Designing an antibody Fv against phosphohistidine phosphatase SixA

The target is phosphohistidine phosphatase SixA: MRRLMLLRHAKTETDAPSGRDQDRRLDDRGHKDAARMGDWIATHPPFPDTVLVSHAARARQTWDIAWEAMKDRVPPPQVEILPELYGADPAVILDTIRTATAPADPKQLLLVGHNPGMHEVALMLIGGGDPDGAKALGHNLPTAGLAIFDFDVKDWDDVAYRRGKLVLFVSPKLLR

The starting Fv, with each chain numbered sequentially: VH: EVQLVQSGPELKKPGASVKVSCKASGYDFLVYTMNWVRQAPGQGLEWMGWILTVIGRTTYADDFKGRFVFSLDTSVSTAYLQISSLKAEDTAVYYCERDSNGDNWGQGTLVTVSS VL: DIQVTQSPSSLSASVGDRVTITCITSTDIKNLTNWYQQKPGKVPKLLISGAKTLQPGVPSRFSGSGSGTDFTLTISSLQPEDVATYYCLQQSKNYDTFGQGTKVEIK

A model of the two together, with the target as the first chain:
């Protein structure tokens, strides 16, 4: 059994001082939402063993703020910053998941990334689970939205489209 | 229990259209993709494509792009295959299959296209 | 596109024989393949998922092996009710591909 958690970065400012998209930072709502999602994760075990984060500022901030809400209650995960997750297509995201076994071999994997790729891969992974969550995910994967899948596999490289049991879909809006 | 019940056999002339239905029951229709599979007489299985039931997004194998259209009516948990401009070579049994690595096939629908 | 080649295309064997059917893919598909049995006039039946996992109710004389590009379905002792066409299916991409099938007959 392997658990995959897909988290879209939280809400951002429109621009960055540098003018570069990758440097855009979270806005005030994004800070609050990232903290709320960190608190939610800290109260719903099992916890991530490995976290793979896009190198974009907004993704790193989302994780950093979520982790601040978790750190007194949750064992620290391995965290890796991955440039290839920035604006990644579904195929790149799936490949990243399928290569997650070595060397850490996490049982609970969290990715922090971007739409449209995160939303698309989440939809393509559905192969059972919560129909209400699936319906909500079908409408959108919002900023700071979290989709949780279980795979009955022994290794991450056995993860495939249409084989994920959607356990839960949660977002800051659904938590209010 | 999971069931996929398909519409009955069709006899058509070249140039006509046909719409095959596949009514699902016994599971949550929105969380499983539906496949369509063709088998011409005496031939092997051909994967035609799938439809993501949650949003209606379709993927077609190359040989089935164009005249073959998948659709849904989620209010009655039913998937459809429409074939337009029928040709003699479209004569086959058409199956729906729930894409769950389970053993959940419709009974097949024979479509016969002849002058 | 991924090519999926089964061999042999047909075979004839005696009751009790060990039967081996192979499936070769043009690219590495890990373990993302299924094996199906289709008896004459019947719908296909899933025998093995994930290259090796025997489905509930499938006799233990059926087994699957392999990974990567080379996969094998084995019937350890062929029975009269095993007369069928067998198909492998790759599922490693956002599309599936059936092998052309292997027809198994009794001598």
């Amino acid at each position: 059994m392997r658990r995959l958690m897909l988290l879209r970065h939280a809400k951002t400012e429109t621009d960055a001082p540098s003018g570069r998209d990758q440097d855009r930072r979270l806005d005030d709502r994004g800070h609050k939402d990232a903290a709320r999602m960190g608190d939610w994760i800290a109260t719903h075990p099992p916890f991530p063993d490995t976290v793979l984060v896009s190198h974009a500022a907004r993704a790193r901030q989302t994780w950093d703020i979520a982790w601040e809400a978790m750190k007194d209650r949750v064992p620290p995960p391995q965290v890796e910053i991955l440039p290839e997750l920035y604006g990644a297509d579904p195929a790149v995201i799936l490949d990243t998941i399928r290569t997650a076994t070595a060397p850490a071999d996490p049982k609970q994997l969290l990715l922090v990334g971007h739409n449209p790729g995160m939303h698309e891969v989440a939809l393509m992974l559905i192969g059972g689970g919560d129909p209400d969550g699936a319906k909500a995910l079908g409408h959108n994967l919002p900023t700071a939205g979290l989709a949780i899948f279980d795979f009955d596999v022994k290794d991450w490289d056995d993860v495939a489209y249409r084989r994920g049991k959607l356990v839960l879909f949660v977002s800051p809006k659904l938590l209010r | 229990e999971v069931q996929l019940v398909q519409s009955g056999p069709e006899l058509k002339k070249p140039g006509a259209s046909v719409k095959v239905s596949c009514k699902a029951s016994g599971y949550d229709f929105l969380v499983y993709t539906m496949n369509w599979v063709r088998q011409a007489p005496g031939q092997g299985l051909e994967w035609m494509g799938w439809i993501l039931t949650v949003i209606g997004r379709t993927t077609y194998a190359d040989d089935f792009k164009g005249r073959f259209v998948f659709s849904l009516d989620t209010s009655v948990s039913t998937a459809y295959l429409q074939i337009s401009s029928l040709k003699a070579e479209d004569t086959a049994v058409y199956y729906c299959e729930r894409d769950s690595n389970g053993d959940n096939w419709g009974q097949g629908t024979l479509v016969t296209v002849s002058s | 596109d991924i090519q999926v080649t089964q061999s042999p295309s047909s075979l004839s064997a005696s009751v009790g024989d060990r039967v081996t059917i192979t499936c070769i893919t043009s690219t590495d598909i890990k373990n993302l393949t299924n094996w199906y049995q289709q008896k004459p006039g019947k719908v296909p039946k899933l025998l093995i998922s994930g290259a090796k996992t025997l489905q509930p109710g499938v006799p233990s004389r059926f087994s699957g092996s392999g990974s990567g590009t080379d996969f094998t379905l084995t019937i350890s002792s062929l029975q009269p009710e095993d007369v069928a066409t067998y198909y492998c299916l790759q599922q490693s991409k956002n599309y599936d591909t059936f092998g052309q099938g292997t027809k198994v007959e009794i001598k």

All structures and binding effects here are computed rather than measured.

In this model, the first swap, heavy Leu52Phe, appears to leave the Fv far worse at binding than the starting design. Leu52, in CDR-H2, only grazes the target's Leu123. With phenylalanine the complex cannot be placed reliably, so crowding by the ring is only a guess.

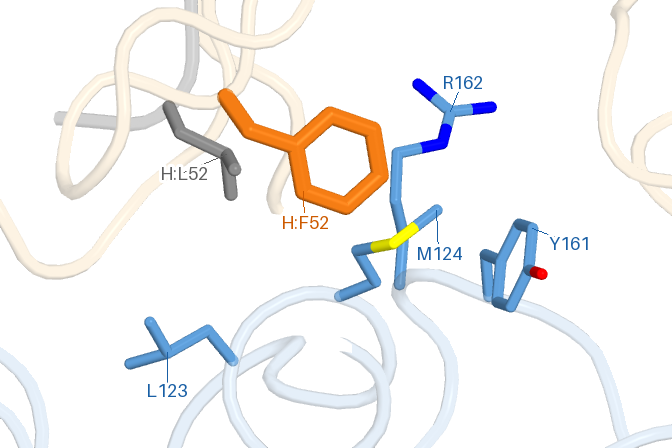
Heavy Leu52Phe with target Leu123, Met124, Tyr161 and Arg162, showing the old side chain in gray, the new in orange and target residues in blue. Only one of the repeated predictions is pictured each time, with dashes for its possible hydrogen bonds; the text follows the consensus of the predictions, so the two can differ.

Heavy Trp50Gln, also in CDR-H2, loosens the predicted hold on the target. Tryptophan lies against the target's Arg162, whereas glutamine hydrogen-bonds to it. A broad aromatic face probably suits this arginine better than a small amide does.

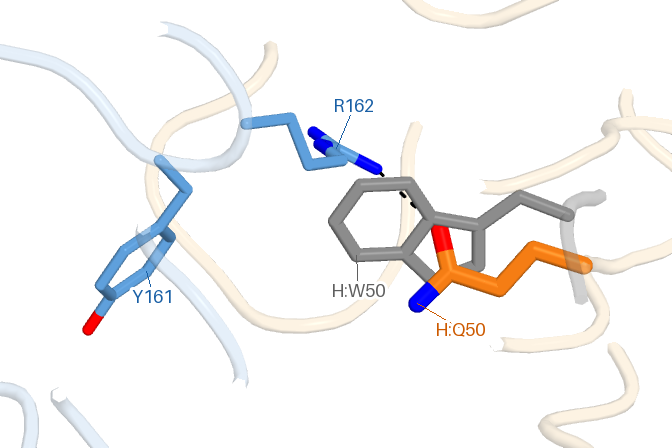
Heavy Trp50Gln with target Tyr161 and Arg162.

For light Asn94Trp, in CDR-L3, the computed binding outcome is a loss. Asparagine rests against the target's Tyr161, and tryptophan reaches Met124 as well. The added contact does not explain the result, though the large ring may fit awkwardly.

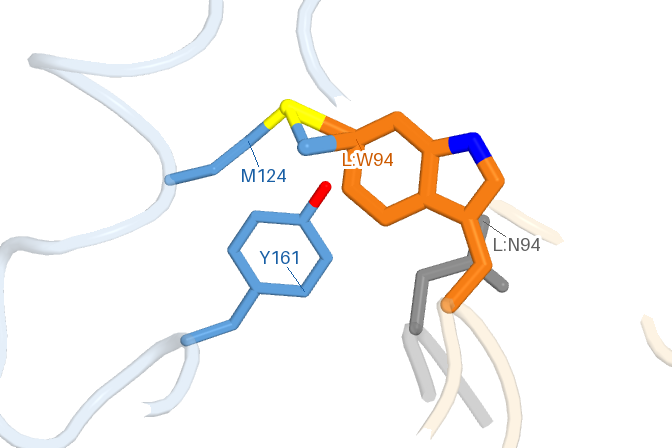
Light Asn94Trp with target Met124 and Tyr161.

Heavy Asp99Gly, in CDR-H3, appears to leave the modelled Fv worse at binding. Aspartate forms salt bridges with the target's Arg162 and Arg163, while glycine hardly reaches Arg162. Light Leu32 gains contact with target Arg98, but that seems poor compensation for removing a negative charge beside the arginines.

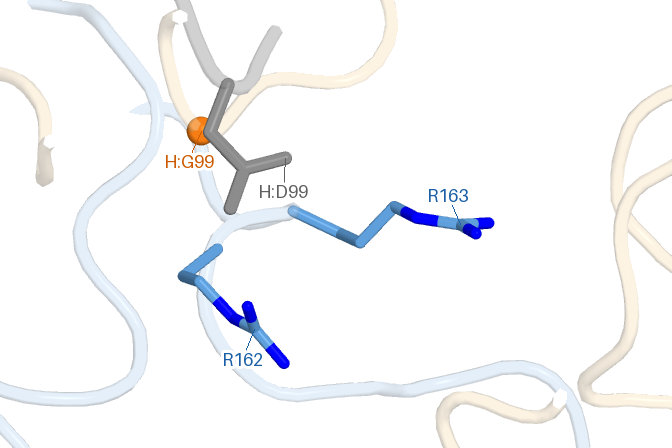
Heavy Asp99Gly with target Arg162 and Arg163.

Light Lys93Gly, in CDR-L3, tightens the predicted hold and becomes the current lead. Lysine only brushes the target's Tyr161 and Arg162. Glycine hydrogen-bonds to Arg162 through its backbone, although light Asn94 eases away from Tyr161. A more flexible backbone may permit the bond, and shedding positive charge near an arginine may also help.

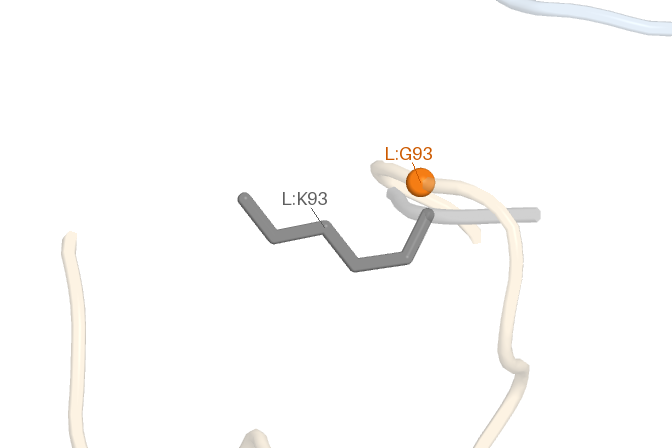
Light Lys93Gly, with no target residue near enough to be drawn.

Against this new lead, the computed outcome for light Lys30Ile, in CDR-L1, is a loss. Lysine lies against the target's Asp157, a plausible partner for its charge, but isoleucine finds no lasting contact. The Fv shifts: heavy Leu30 and Thr33 gain hydrogen bonds to the target backbone at Gly129 and Gly127, while heavy Asp28 and Val31 lose their packing on target Pro131, and Val31 on Gly128 too.

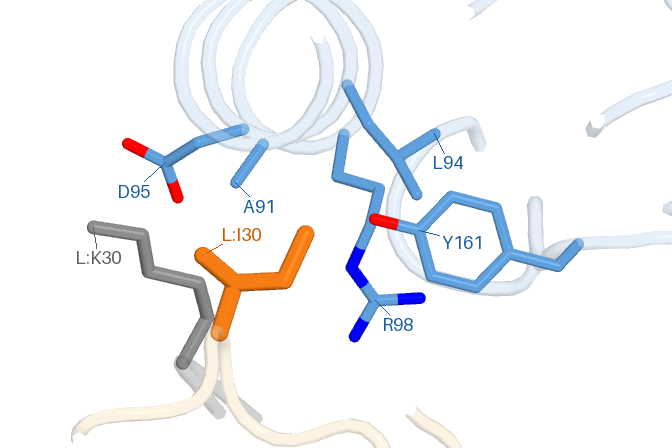
Light Lys30Ile with target Leu94, Asp95, Arg98 and Tyr161, the old binder overlaid on the new pose.

In the model, heavy Asn35Trp, in CDR-H1, appears to leave the Fv far worse at binding. Both residues only skim the target's Arg162, and the changes lie elsewhere. Heavy Val31 and light Gly93 lose their backbone bonds to target Gly128 and Arg162, and heavy Ile55 leaves target Gly138. New contacts from heavy Val31, Val54 and Asn101 do not make up for this. The bulky ring probably disturbs the surrounding loops.

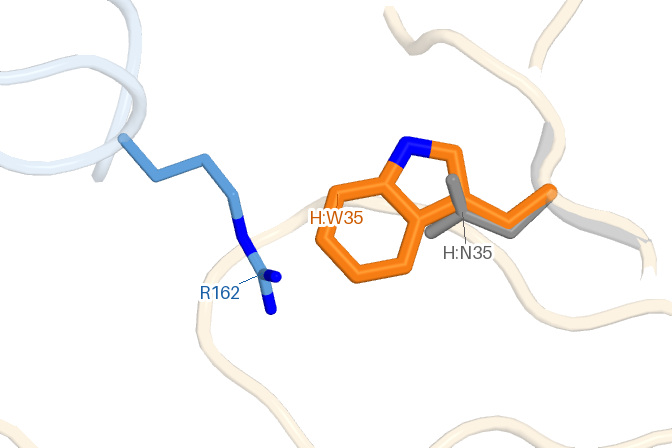
Heavy Asn35Trp with target Arg162, the old binder overlaid on the new pose.

Heavy Ile55Arg, in CDR-H2, leaves the predicted hold looser than the current lead's. Isoleucine sits against the target's Leu123 and Gly138. Arginine keeps Leu123 and hydrogen-bonds to target His119, but gives up Gly138. This helical patch seems to prefer a compact nonpolar group to a long charged one.

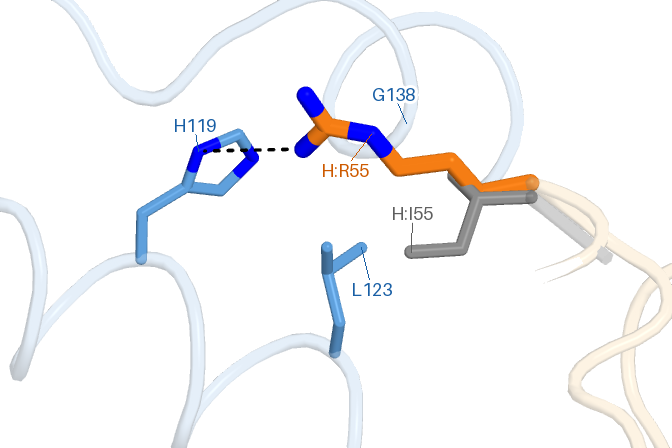
Heavy Ile55Arg with target His119, Leu123 and Gly138.

The computed outcome for heavy Val31Asn, in CDR-H1, is a loss. Valine covers the target's Gly128 and Pro131 and bonds backbone to backbone with Gly128. Asparagine instead bonds to the backbone of target Gly129 and touches Lys165. The Fv moves, gaining backbone bonds from heavy Leu30, Tyr32 and Thr33 but losing the packing of heavy Asp28 and Tyr32. The original nonpolar fit apparently matters more than the added bonds.

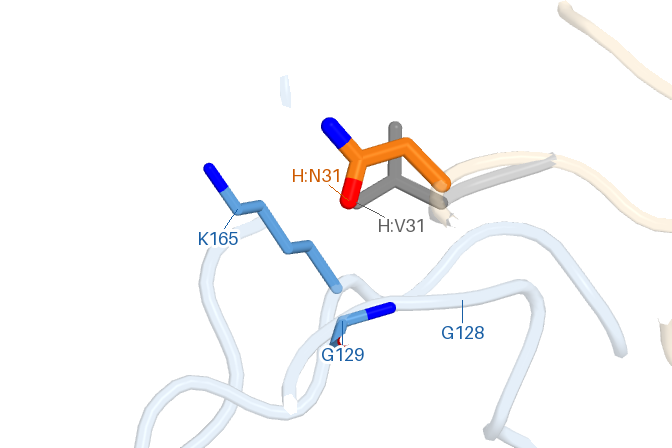
Heavy Val31Asn with target Gly128, Gly129 and Lys165, the old binder overlaid on the new pose.

Light Asn31Lys, in CDR-L1, appears to leave the modelled Fv no better or worse at binding, and the lead keeps asparagine. A hydrogen bond to the target's Asp158 becomes a salt bridge with some packing. The cost of pulling charges out of water may offset their attraction.

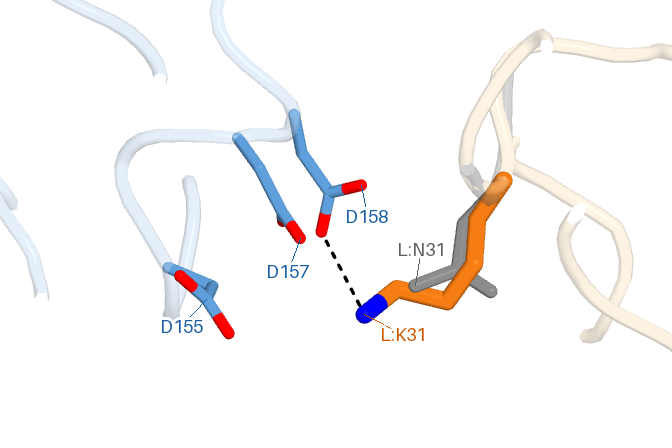
Light Asn31Lys with target Asp155, Asp157 and Asp158.

Light Gln91Tyr, in CDR-L3, tightens the predicted hold and joins Gly93 in the current lead. Glutamine hydrogen-bonds to the target's Arg163, whereas tyrosine lies against both Arg163 and Ala160. As at heavy position 50, an aromatic ring seems a better neighbor for arginine than an amide.

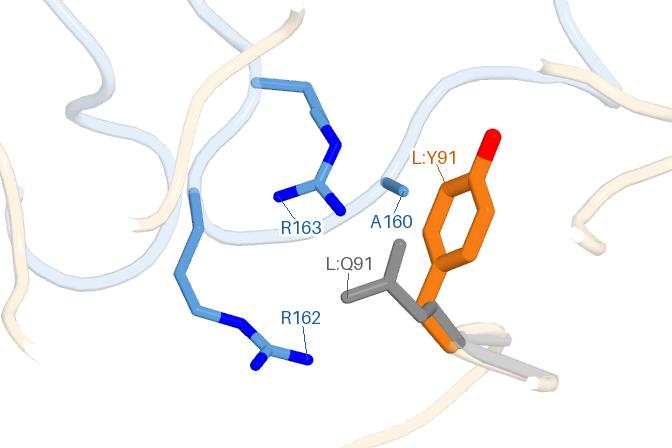
Light Gln91Tyr with target Ala160, Arg162 and Arg163.

Against the updated lead, the computed outcome for heavy Thr33His, in CDR-H1, is a wash, so threonine stays. Both residues touch the target's Arg162. Histidine also meets target Ile126 and hydrogen-bonds to the backbone of Leu123 and Ile126. The contacts do not reveal why this brings no clear benefit.

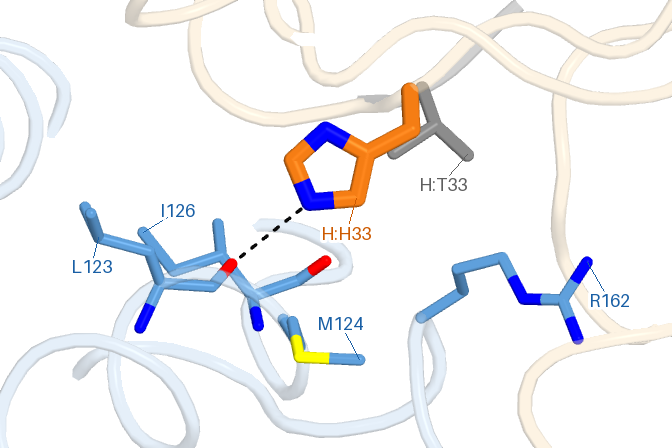
Heavy Thr33His with target Leu123, Met124, Ile126 and Arg162.

In this model, heavy Tyr32Ala, in CDR-H1, appears to leave the Fv worse at binding. Tyrosine lies over the target's Gly127 and Gly128, while alanine keeps no stable contact. Glycines leave their backbone exposed, offering a surface that a ring can cover but a methyl group probably cannot reach.

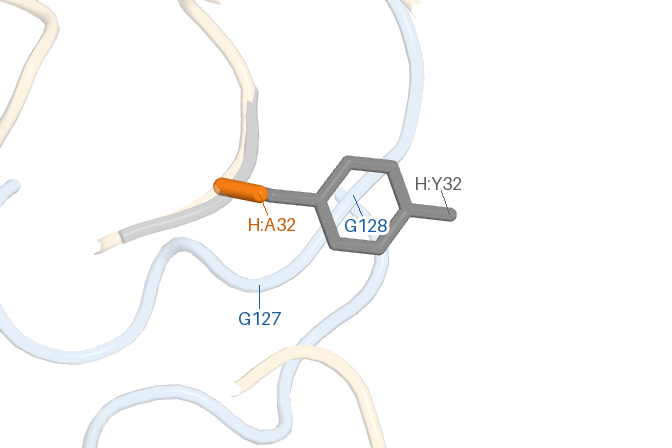
Heavy Tyr32Ala with target Gly127 and Gly128.

Heavy Asn101Gln, in CDR-H3, leaves the predicted hold about as it was, and the step is not carried forward. In the current lead, asparagine makes only faint contact with the target's Arg163. The longer glutamine rests against it, but the two amides seem largely interchangeable here.

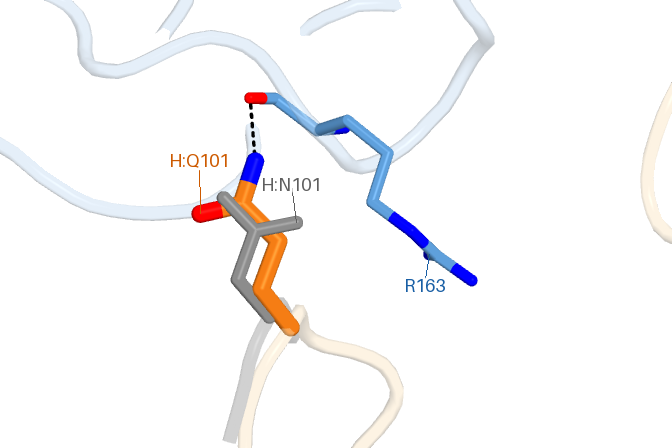
Heavy Asn101Gln with target Arg163.

For light Asn94Val, in CDR-L3, the computed outcome is a gain, and the swap is kept. Asparagine by now only grazes the target's Met124 and Tyr161, whereas valine settles against Tyr161. Together with the tryptophan step, made on an earlier lead, this suggests room for a small nonpolar side chain but not a bulky one.

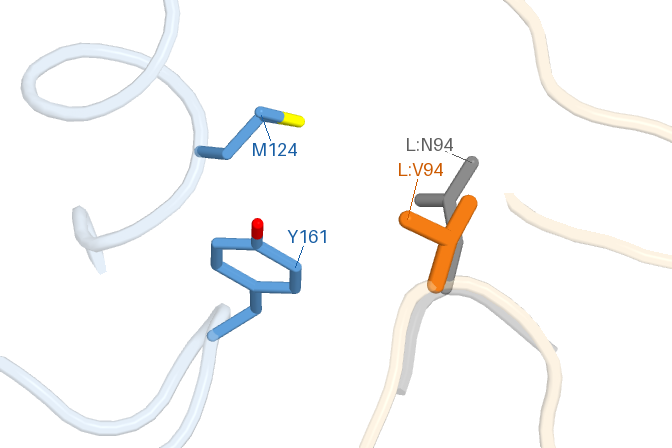
Light Asn94Val with target Met124 and Tyr161.

The best design overall carries light Gln91Tyr, Lys93Gly and Asn94Val, all in CDR-L3. It is predicted to bind far better than the starting Fv, and its interface is modelled with confidence.

Its sequence is: VH: EVQLVQSGPELKKPGASVKVSCKASGYDFLVYTMNWVRQAPGQGLEWMGWILTVIGRTTYADDFKGRFVFSLDTSVSTAYLQISSLKAEDTAVYYCERDSNGDNWGQGTLVTVSS VL: DIQVTQSPSSLSASVGDRVTITCITSTDIKNLTNWYQQKPGKVPKLLISGAKTLQPGVPSRFSGSGSGTDFTLTISSLQPEDVATYYCLQYSGVYDTFGQGTKVEIK

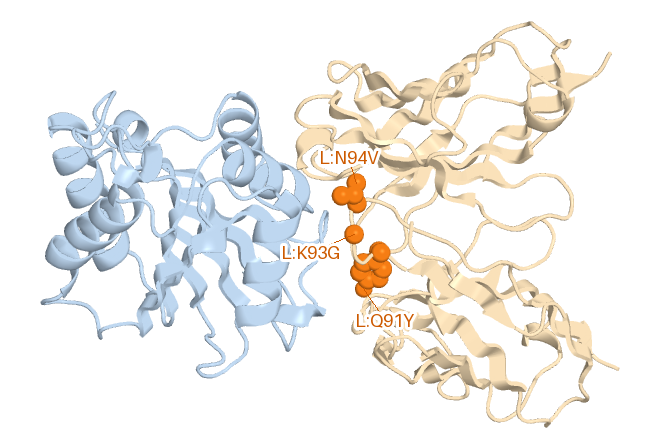
The final complex, with the target in pale blue, the binder in pale orange and the side chains that differ from the start as orange spheres.

The predictions favor a binder built around the target's loop from Ala160 to Arg163. Its arginines take acidic partners, heavy Asp99 and light Asp96, and aromatic neighbors, heavy Trp50 and light Tyr91. Glycine at light 93 offers a backbone bond to target Arg162, and a small nonpolar residue at light 94 suits target Tyr161.

On the target's glycine-rich loop, the predictions favor the ring of heavy Tyr32 and the compact heavy Val31. Nonpolar heavy Ile55 suits the helical patch at target Gly138, and light Lys30 is worth keeping beside target Asp157. Heavy 33, heavy 101 and light 31 tolerate the polar alternatives tried. The predictions disfavor large rings at heavy 35, heavy 52 and light 94, and giving up established packing in exchange for new hydrogen bonds.